# Recognition of an archaeal response regulator by a helical minibinder

Target, a two-component response regulator from Archaea (possibly one domain of it): MPDLNRVAKRMYNIHPNAMRLVVGEEIDGTFTLESAEFFQTDFQAEGGLDGDDAVYRFATTEHNDAVVVGRQRPGEDGWTMIGEVETVERVDATDATDA

Starting binder, 94 residues: HDYGAELAFLALTAKRLYKRYKSNPKVAALFKILVALTAIIQPVIKEYKEKGGKDEELLEKIKALMSIYYIYFKELEEEAKKEKKRQEEEALRQ

Backbone model:
């Protein structure tokens, strides 16, 4: 049985609930995935970042060793590569304020 | 702007739509076009990088080729969505 990417599997299991993702060195925020799917070992997801109207797409790399992230700004065709997902955490502490 | 990373990301997505929906002949045909376009665009991107990412003539060529790529990529995505709906409706009847 082929192994699933650990980051992708965690993202899949949290969705559709909000999750904290750290992506590359620029983004640390709350994402909500509108879709997340595995086909064999291939992971694909699409969603948004709180406070941002861009579309974010997530895919496991061809060697299944990372989840890369692209951003498409509203009204544009192109995708900007943000980096790889480095951290995935549940956002289930609803009483955590300003933390 | 890293056109190589962008193209690789798009090609990855296209390959995965093909793997899932290749029974649809339009999906298969569009994917074949995108593979051919990738083969045309990659060397131009490589040359652009090797020349320090400053050759305006190569940049304009890359932009034009990527624009064509996106036309077919959007068609692939649309056809894949139609195929997904068709398969979901068929699954409900079973």
């Amino acid at each position: 049985m082929p192994d699933l990417n650990r980051v992708a599997k965690r993202m899949y299991n949290i969705h559709p609930n909000a999750m904290r993702l750290v992506v590359g060195e620029e983004i640390d925020g709350t994402f909500t995935l509108e879709s997340a799917e595995f086909f064999q070992t291939d992971f694909q997801a699409e969603g948004g970042l709180d406070g941002d109207d861009a579309v974010y797409r997530f895919a496991t790399t061809e060697h299944n060793d990372a989840v890369v992230v692209g951003r498409q700004r509203p009204g544009e065709d192109g995708w900007t590569m943000i980096g790889e997902v480095e951290t995935v955490e549940r956002v289930d502490a609803t009483d955590a304020t300003d933390a | 702007h890293d056109y190589g990373a962008e193209l690789a990301f798009l090609a990855l997505t296209a390959k995965r739509l093909y793997k899932r929906y290749k029974s649809n002949p339009k999906v298969a045909a569009l994917f074949k076009i995108l593979v051919a376009l990738t083969a045309i665009i990659q060397p131009v991107i490589k040359e652009y990088k090797e020349k320090g990412g400053k050759d305006e003539e190569l940049l304009e060529k890359i932009k034009a080729l990527m624009s064509i790529y996106y036309i077919y990529f959007k068609e692939l995505e649309e056809e894949a969505k139609k195929e997904k709906k068709r398969q979901e409706e068929e699954a409900l009847r079973q």

The site lay across the target's β-strands and adjoining loops. Binder helix 1 placed F9 against target R57, V68, G70, W79 and M81, and farther along it presented basic side chains to target E37, D42 and E62. Binder helix 3 met target R57 and the loop from D77 to W79.

All structures and outcomes described here were computed, and none was measured in an experiment. Each candidate was made from and compared with the reference, the best design so far, which was initially the starting binder.

(1) E6L/R16M was predicted to bind far worse. Binder E6 had rested against target W79 and hydrogen-bonded to its backbone, while binder R16 had formed a salt bridge with target D42 and hydrogen bonds with F43 and T60. Neither nonpolar replacement could supply such bonds, and no reliable binding mode emerged. The effects of the two mutations could not be separated.

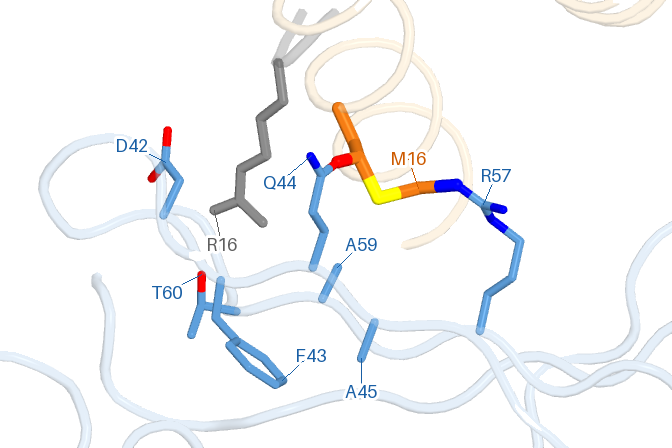
R16M beside target D42, F43, Q44 and T60, with the old side chain gray, the new one orange and target residues blue. Throughout, dashed lines are the polar contacts of just the one model drawn; the text goes by what most predictions agree on, which may be fewer bonds.

(2) R20N/Y70Q was predicted to destabilize the complex greatly. Binder R20 had paired with target E37 and lain against F39, and binder Y70 had covered the target's D77–W79 loop, bonding to the W79 backbone. The candidate could not be placed with confidence, perhaps because the amides lacked the reach and charge of arginine and the flat face of tyrosine.

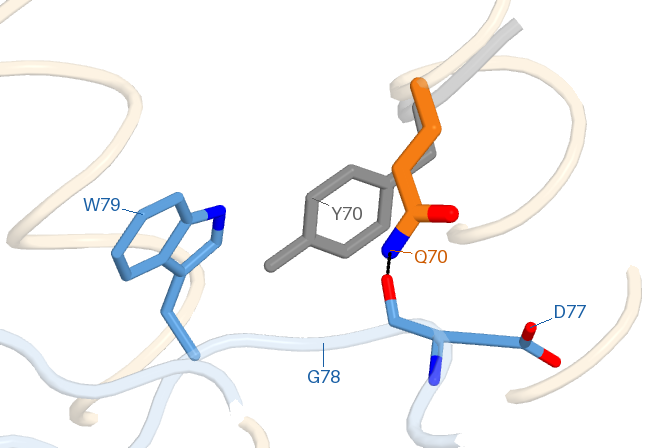
Y70Q with target D77, G78 and W79.

(3) With F9Y, predicted affinity decreased sharply. Binder F9 had occupied the largely nonpolar patch around target V68, G70, W79 and M81, and one added hydroxyl left the binding mode uncertain. The patch probably offered that group too little room or no hydrogen-bonding partner.

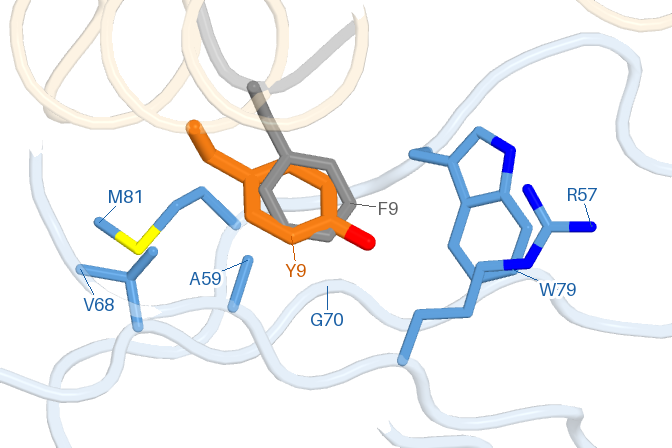
F9Y among target R57, V68, G70, W79 and M81.

(4) F9V was predicted to bind much worse. Valine preserved the nonpolar character of binder position 9 but gave no dependable complex, presumably because it was too short to span target R57, V68 and W79. Together with the tyrosine result, this suggested that both size and polarity mattered here.

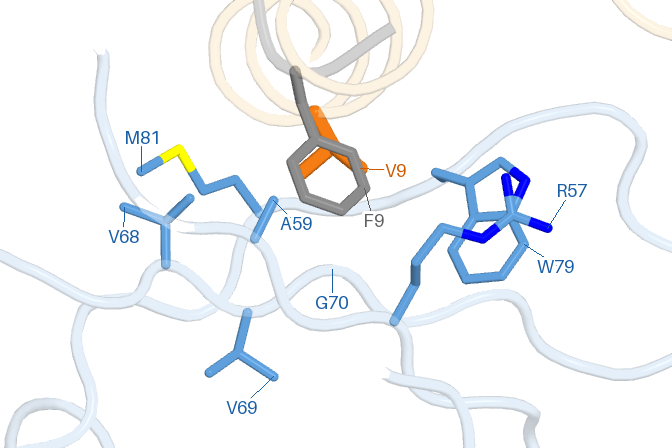
F9V among target R57, V68, V69, G70, W79 and M81.

(5) L10R was expected to hurt binding severely. Binder L10 had lain against the indole of target W79, and with arginine the binder had no well-defined position. A likely cause was the cost of removing water from a charged group at a nonpolar contact.

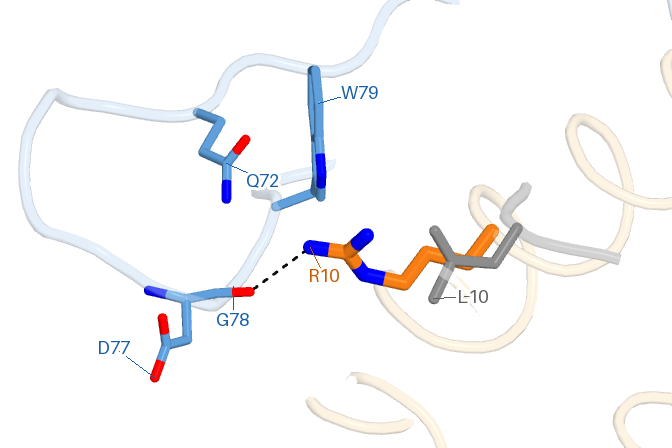
L10R near target Q72, D77, G78 and W79.

(6) E6K/Y70R brought a large decrease in predicted affinity. Binder E6 and Y70 had each touched target W79 and hydrogen-bonded to its backbone, so the mutations disturbed the hold of both helices on one loop. No trustworthy structure resulted to show which mattered more.

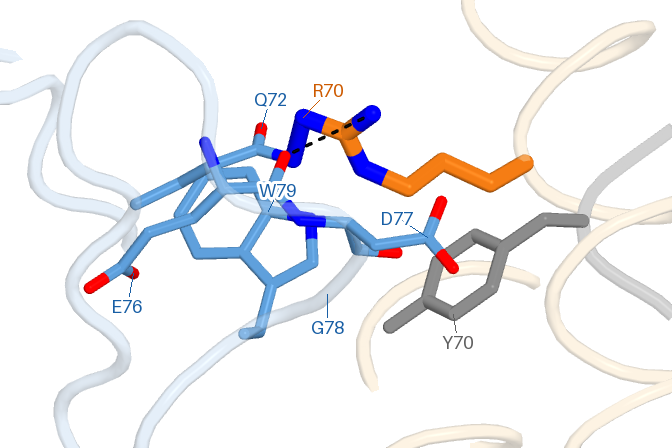
Y70R near target E76, D77, G78 and W79.

(7) R20F was predicted to bind worse. The new ring still touched target E37 and F39, but the salt bridge to E37 was gone, and binder A5 lost contact with target M81. Aromatic packing apparently did not repay the loss of the charge pair.

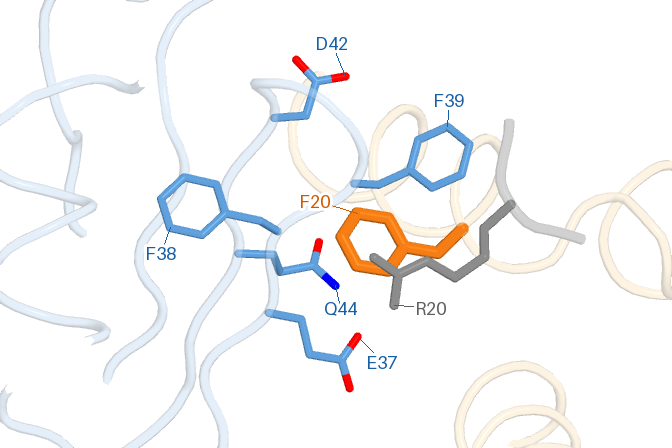
R20F with target E37, F39 and D42.

(8) A5Q/T13W was predicted to bind far better and became the reference. Binder T13 had only grazed target Q44 and R57, whereas W13 lay against both and reached A59. Binder Q5 touched target M81 as alanine had, although binder F9 lost its own contact with that residue. The broad indole plausibly filled an underused space over the strands, but a contribution from Q5 could not be excluded.

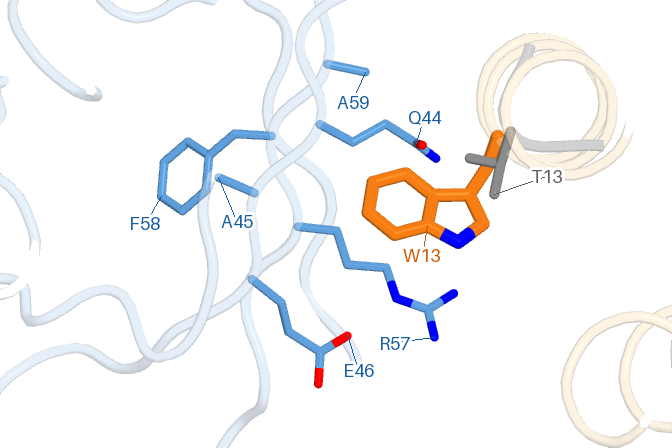
T13W with target Q44, R57 and A59.

(9) W13K was predicted to destabilize the complex severely. Without the indole that had covered target Q44, R57 and A59, no convincing arrangement was found. Lysine offered less surface and would have brought a positive charge near target R57, which may explain the size of the loss.

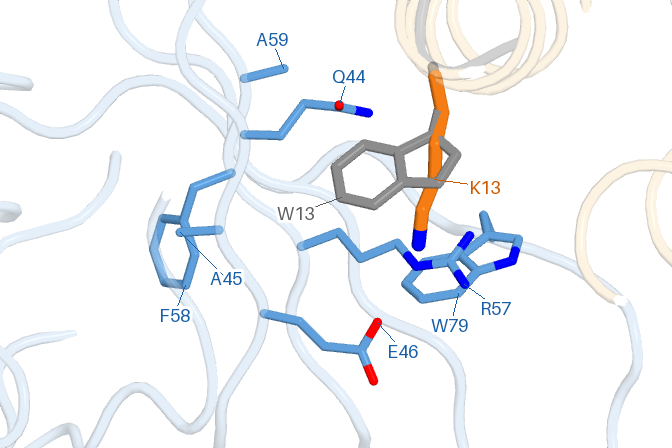
W13K, superimposed on the earlier design's pose, with target Q44, R57 and A59.

(10) E77W was expected to hurt binding greatly. On binder helix 3, E77 had formed a salt bridge with target R57, which tryptophan exchanged for packing against E46 and R57. Binder L12 also lost target A59, and binder Y70 lost its bond to the target W79 backbone. The charge pair seemed more valuable here than added bulk.

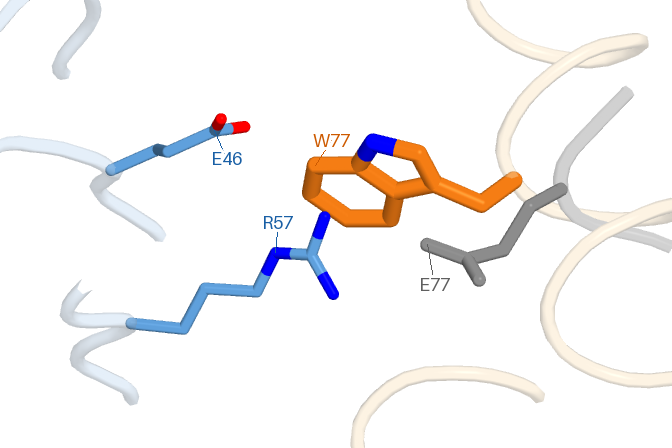
Binder mutation E77W with target E46 and R57.

(11) Predicted affinity decreased with W13Y. The smaller ring kept contact with target R57 but gave up Q44 and A59. Hydrogen bonds also disappeared from binder R16 to target F43 and T60, and from binder Y70 to target W79. An aromatic ring alone was apparently no substitute for the breadth of the indole.

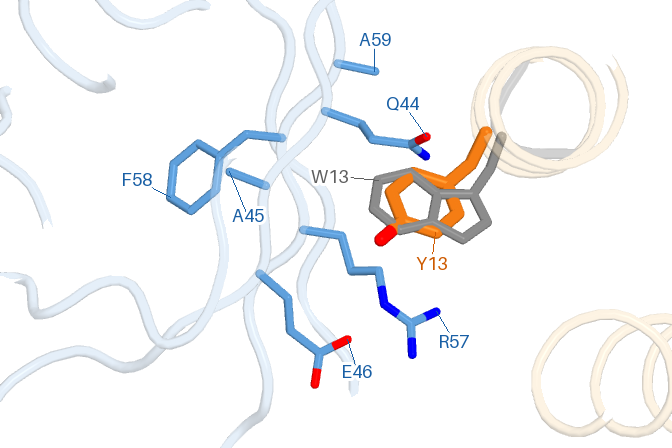
W13Y beside target Q44, R57 and A59.

(12) L12T/W13E was predicted to bind much worse. Binder L12 had touched target A59 and E62, next to the surface covered by binder W13. With smaller, polar residues at both positions, the binding mode became uncertain. Any attraction between the new glutamate and target R57 seemingly could not offset the lost packing.

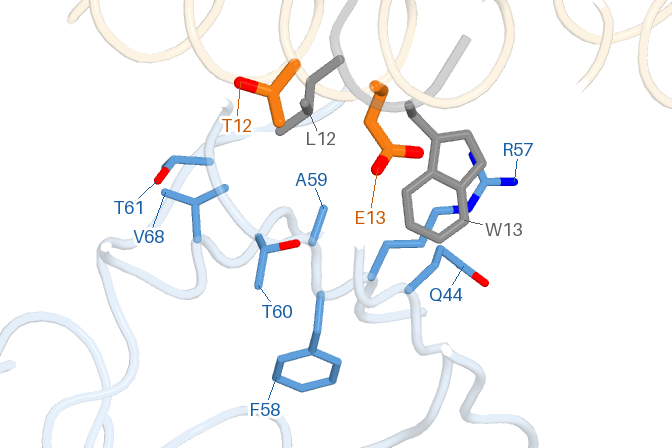
L12T/W13E with target Q44, R57, A59, T60 and T61.

(13) K74N left predicted affinity about the same, and the reference was retained. Binder K74 had formed a salt bridge with target D77, whereas asparagine made no persistent contact. Meanwhile binder R16 traded hydrogen bonds to target F43 and T60 for bonding to the T61 backbone. The salt bridge appeared dispensable, as solvent-exposed charge pairs often are.

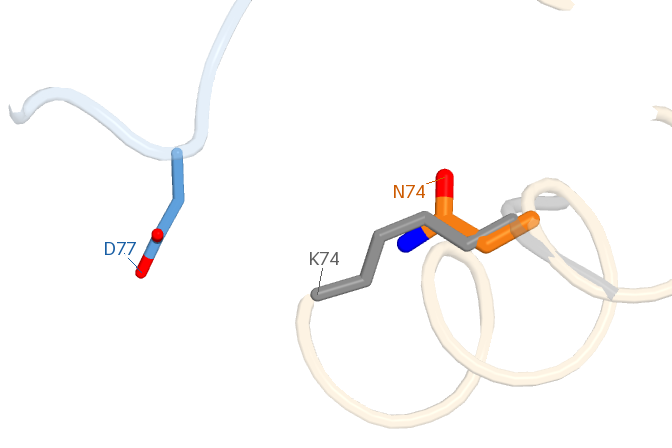
K74N beside target D77.

(14) L10F/E77M was predicted to destabilize the complex. Binder F10 touched target W79 as leucine had, and binder M77 also settled against W79, abandoning the salt bridge to target R57. Binder Y70 lost its bond to the target backbone. These losses echoed E77W, although the phenylalanine may have shared responsibility.

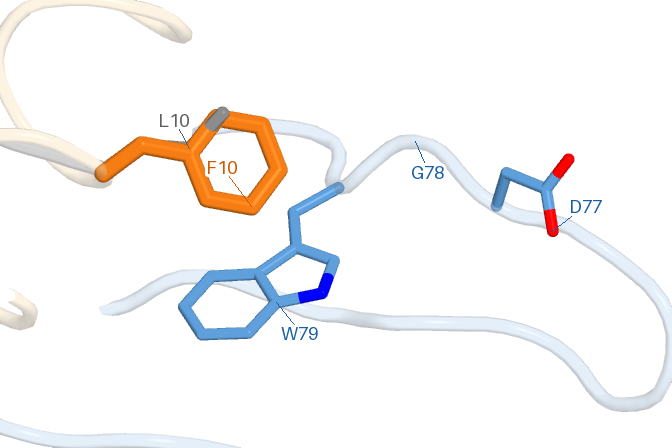
L10F with target D77, G78 and W79.

(15) W13N/Y70R was expected to hurt binding. Binder N13 merely brushed target Q44 and A59, where tryptophan had packed broadly. Binder R70 formed a salt bridge with target D77 but lacked the tyrosine's contacts with W79, and binder K74 lost its own bridge to D77. The new charge pair thus replaced an old one while aromatic surface was lost.

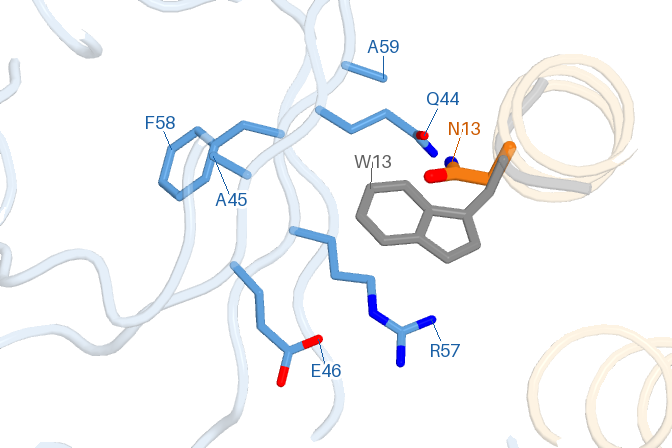
W13N near target Q44, R57 and A59.

(16) L10M/K19H was predicted to stabilize the complex, and both mutations passed into the reference. Binder M10 kept the contact with target W79 and extended it to G78. Binder H19 replaced a salt bridge to target D42 with a hydrogen bond and leaned against F39. Nearby, binder E6 gained target G78 and binder L12 gained target T61, although binder R16 and Y70 lost some hydrogen bonding. Closer packing may have outweighed those losses, but neither mutation was tested alone.

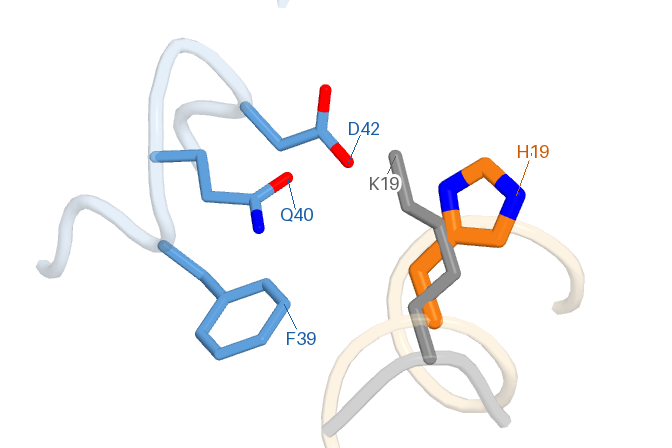
K19H with target F39, Q40 and D42.

(17) Q5W/W13F was predicted to bind worse. Binder W5 spread beyond target M81 to V69, G70 and T80, and binder F13 retained Q44, R57 and A59, so the mutated residues' own contacts did not explain the result. Binder M10 lost target G78 and binder L12 lost target A59 and T61, hinting that helix 1 sat less snugly.

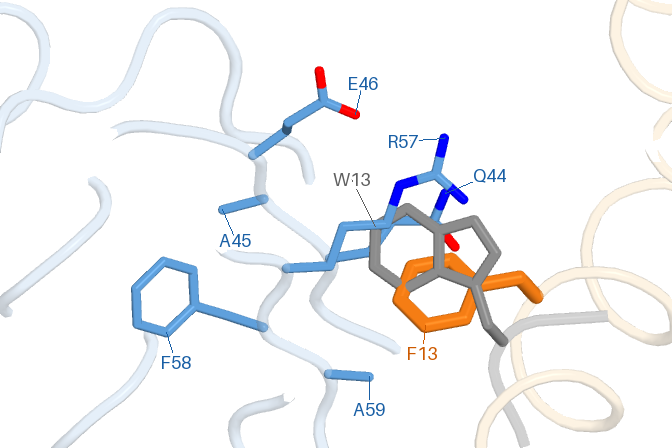
W13F with target Q44, R57 and A59.

(18) With R16Q, predicted affinity increased, and the candidate became the reference. Glutamine surrendered the salt bridge to target D42 and the bond to the T61 backbone, but still lay against D42 and Q44. It hydrogen-bonded to target Q44 and to both the side chain and backbone of T60, while the backbone of binder W13 gained a bond to Q44. The shorter amide appeared to fit this polar network better, forming bonds that the methionine of candidate 1 could not have offered.

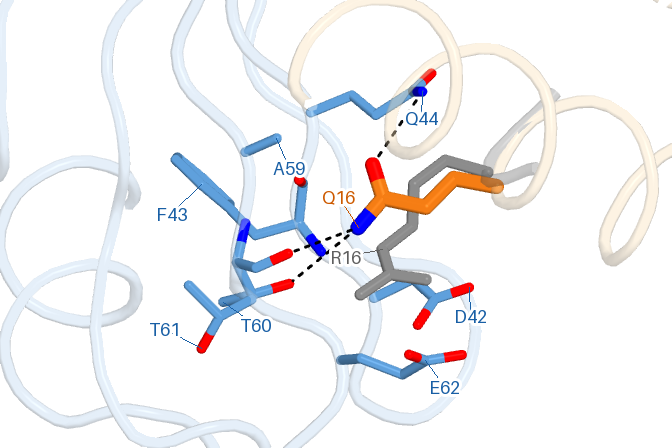
R16Q among target D42, Q44, T60 and T61.

(19) L12R/R20E decreased predicted affinity. Binder R12 bonded to the target T60 backbone and touched T61 and E62, but left A59. Binder E20 stayed against target F39 while placing a negative charge beside E37, its former salt-bridge partner. Binder K15 also lost its pairing with target E62, and binder Q16 its bond to the T60 backbone. Charge repulsion and competition from the new arginine were both plausible causes.

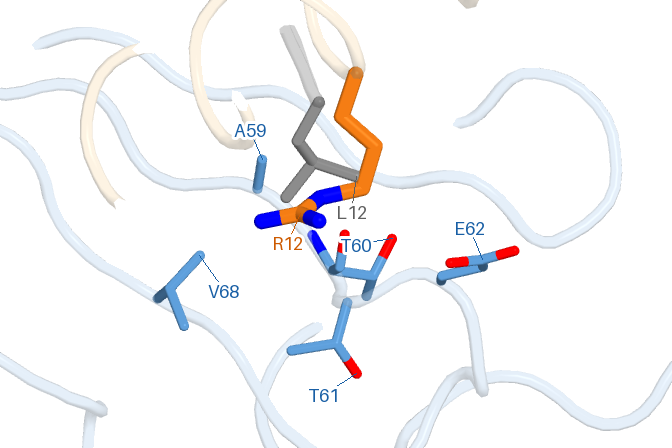
L12R with target A59, T60, T61 and E62.

The best design overall was candidate 18, which carried A5Q/L10M/T13W/R16Q/K19H. It was predicted to bind far better than the starting binder, and its interface was modelled with confidence.

Final binder: HDYGQELAFMALWAKQLYHRYKSNPKVAALFKILVALTAIIQPVIKEYKEKGGKDEELLEKIKALMSIYYIYFKELEEEAKKEKKRQEEEALRQ

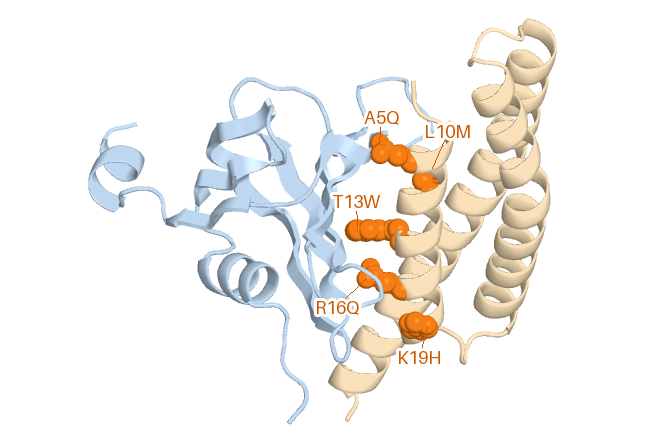
The final complex, with the target pale blue, the binder pale orange and the side chains that differ from the start as orange spheres.

The predictions favored a binder whose first helix laid a closely fitted nonpolar surface on the target's strands. Binder position 9 called for phenylalanine against target V68, G70, W79 and M81, and position 13 for tryptophan over target Q44, R57 and A59. Methionine or leucine at binder position 10 suited target W79. Beside this core, glutamine at binder position 16 was preferred for bonding to target Q44 and T60. Binder Q5 and H19, facing target M81 and D42 respectively, belonged to favorable pairs of mutations, but their individual worth remained unresolved.

Around the core, the predictions favored keeping binder R20 opposite target E37 and binder E77 opposite target R57, whereas the charge on binder K74 mattered little. Binder E6, L12 and Y70 seemed best retained, although each was changed only alongside another residue. The changes to avoid in the binder were a hydroxyl or a small side chain at position 9, arginine at 10, a smaller or charged residue at 13, and hydrophobic bulk in place of the salt bridges at 20 and 77.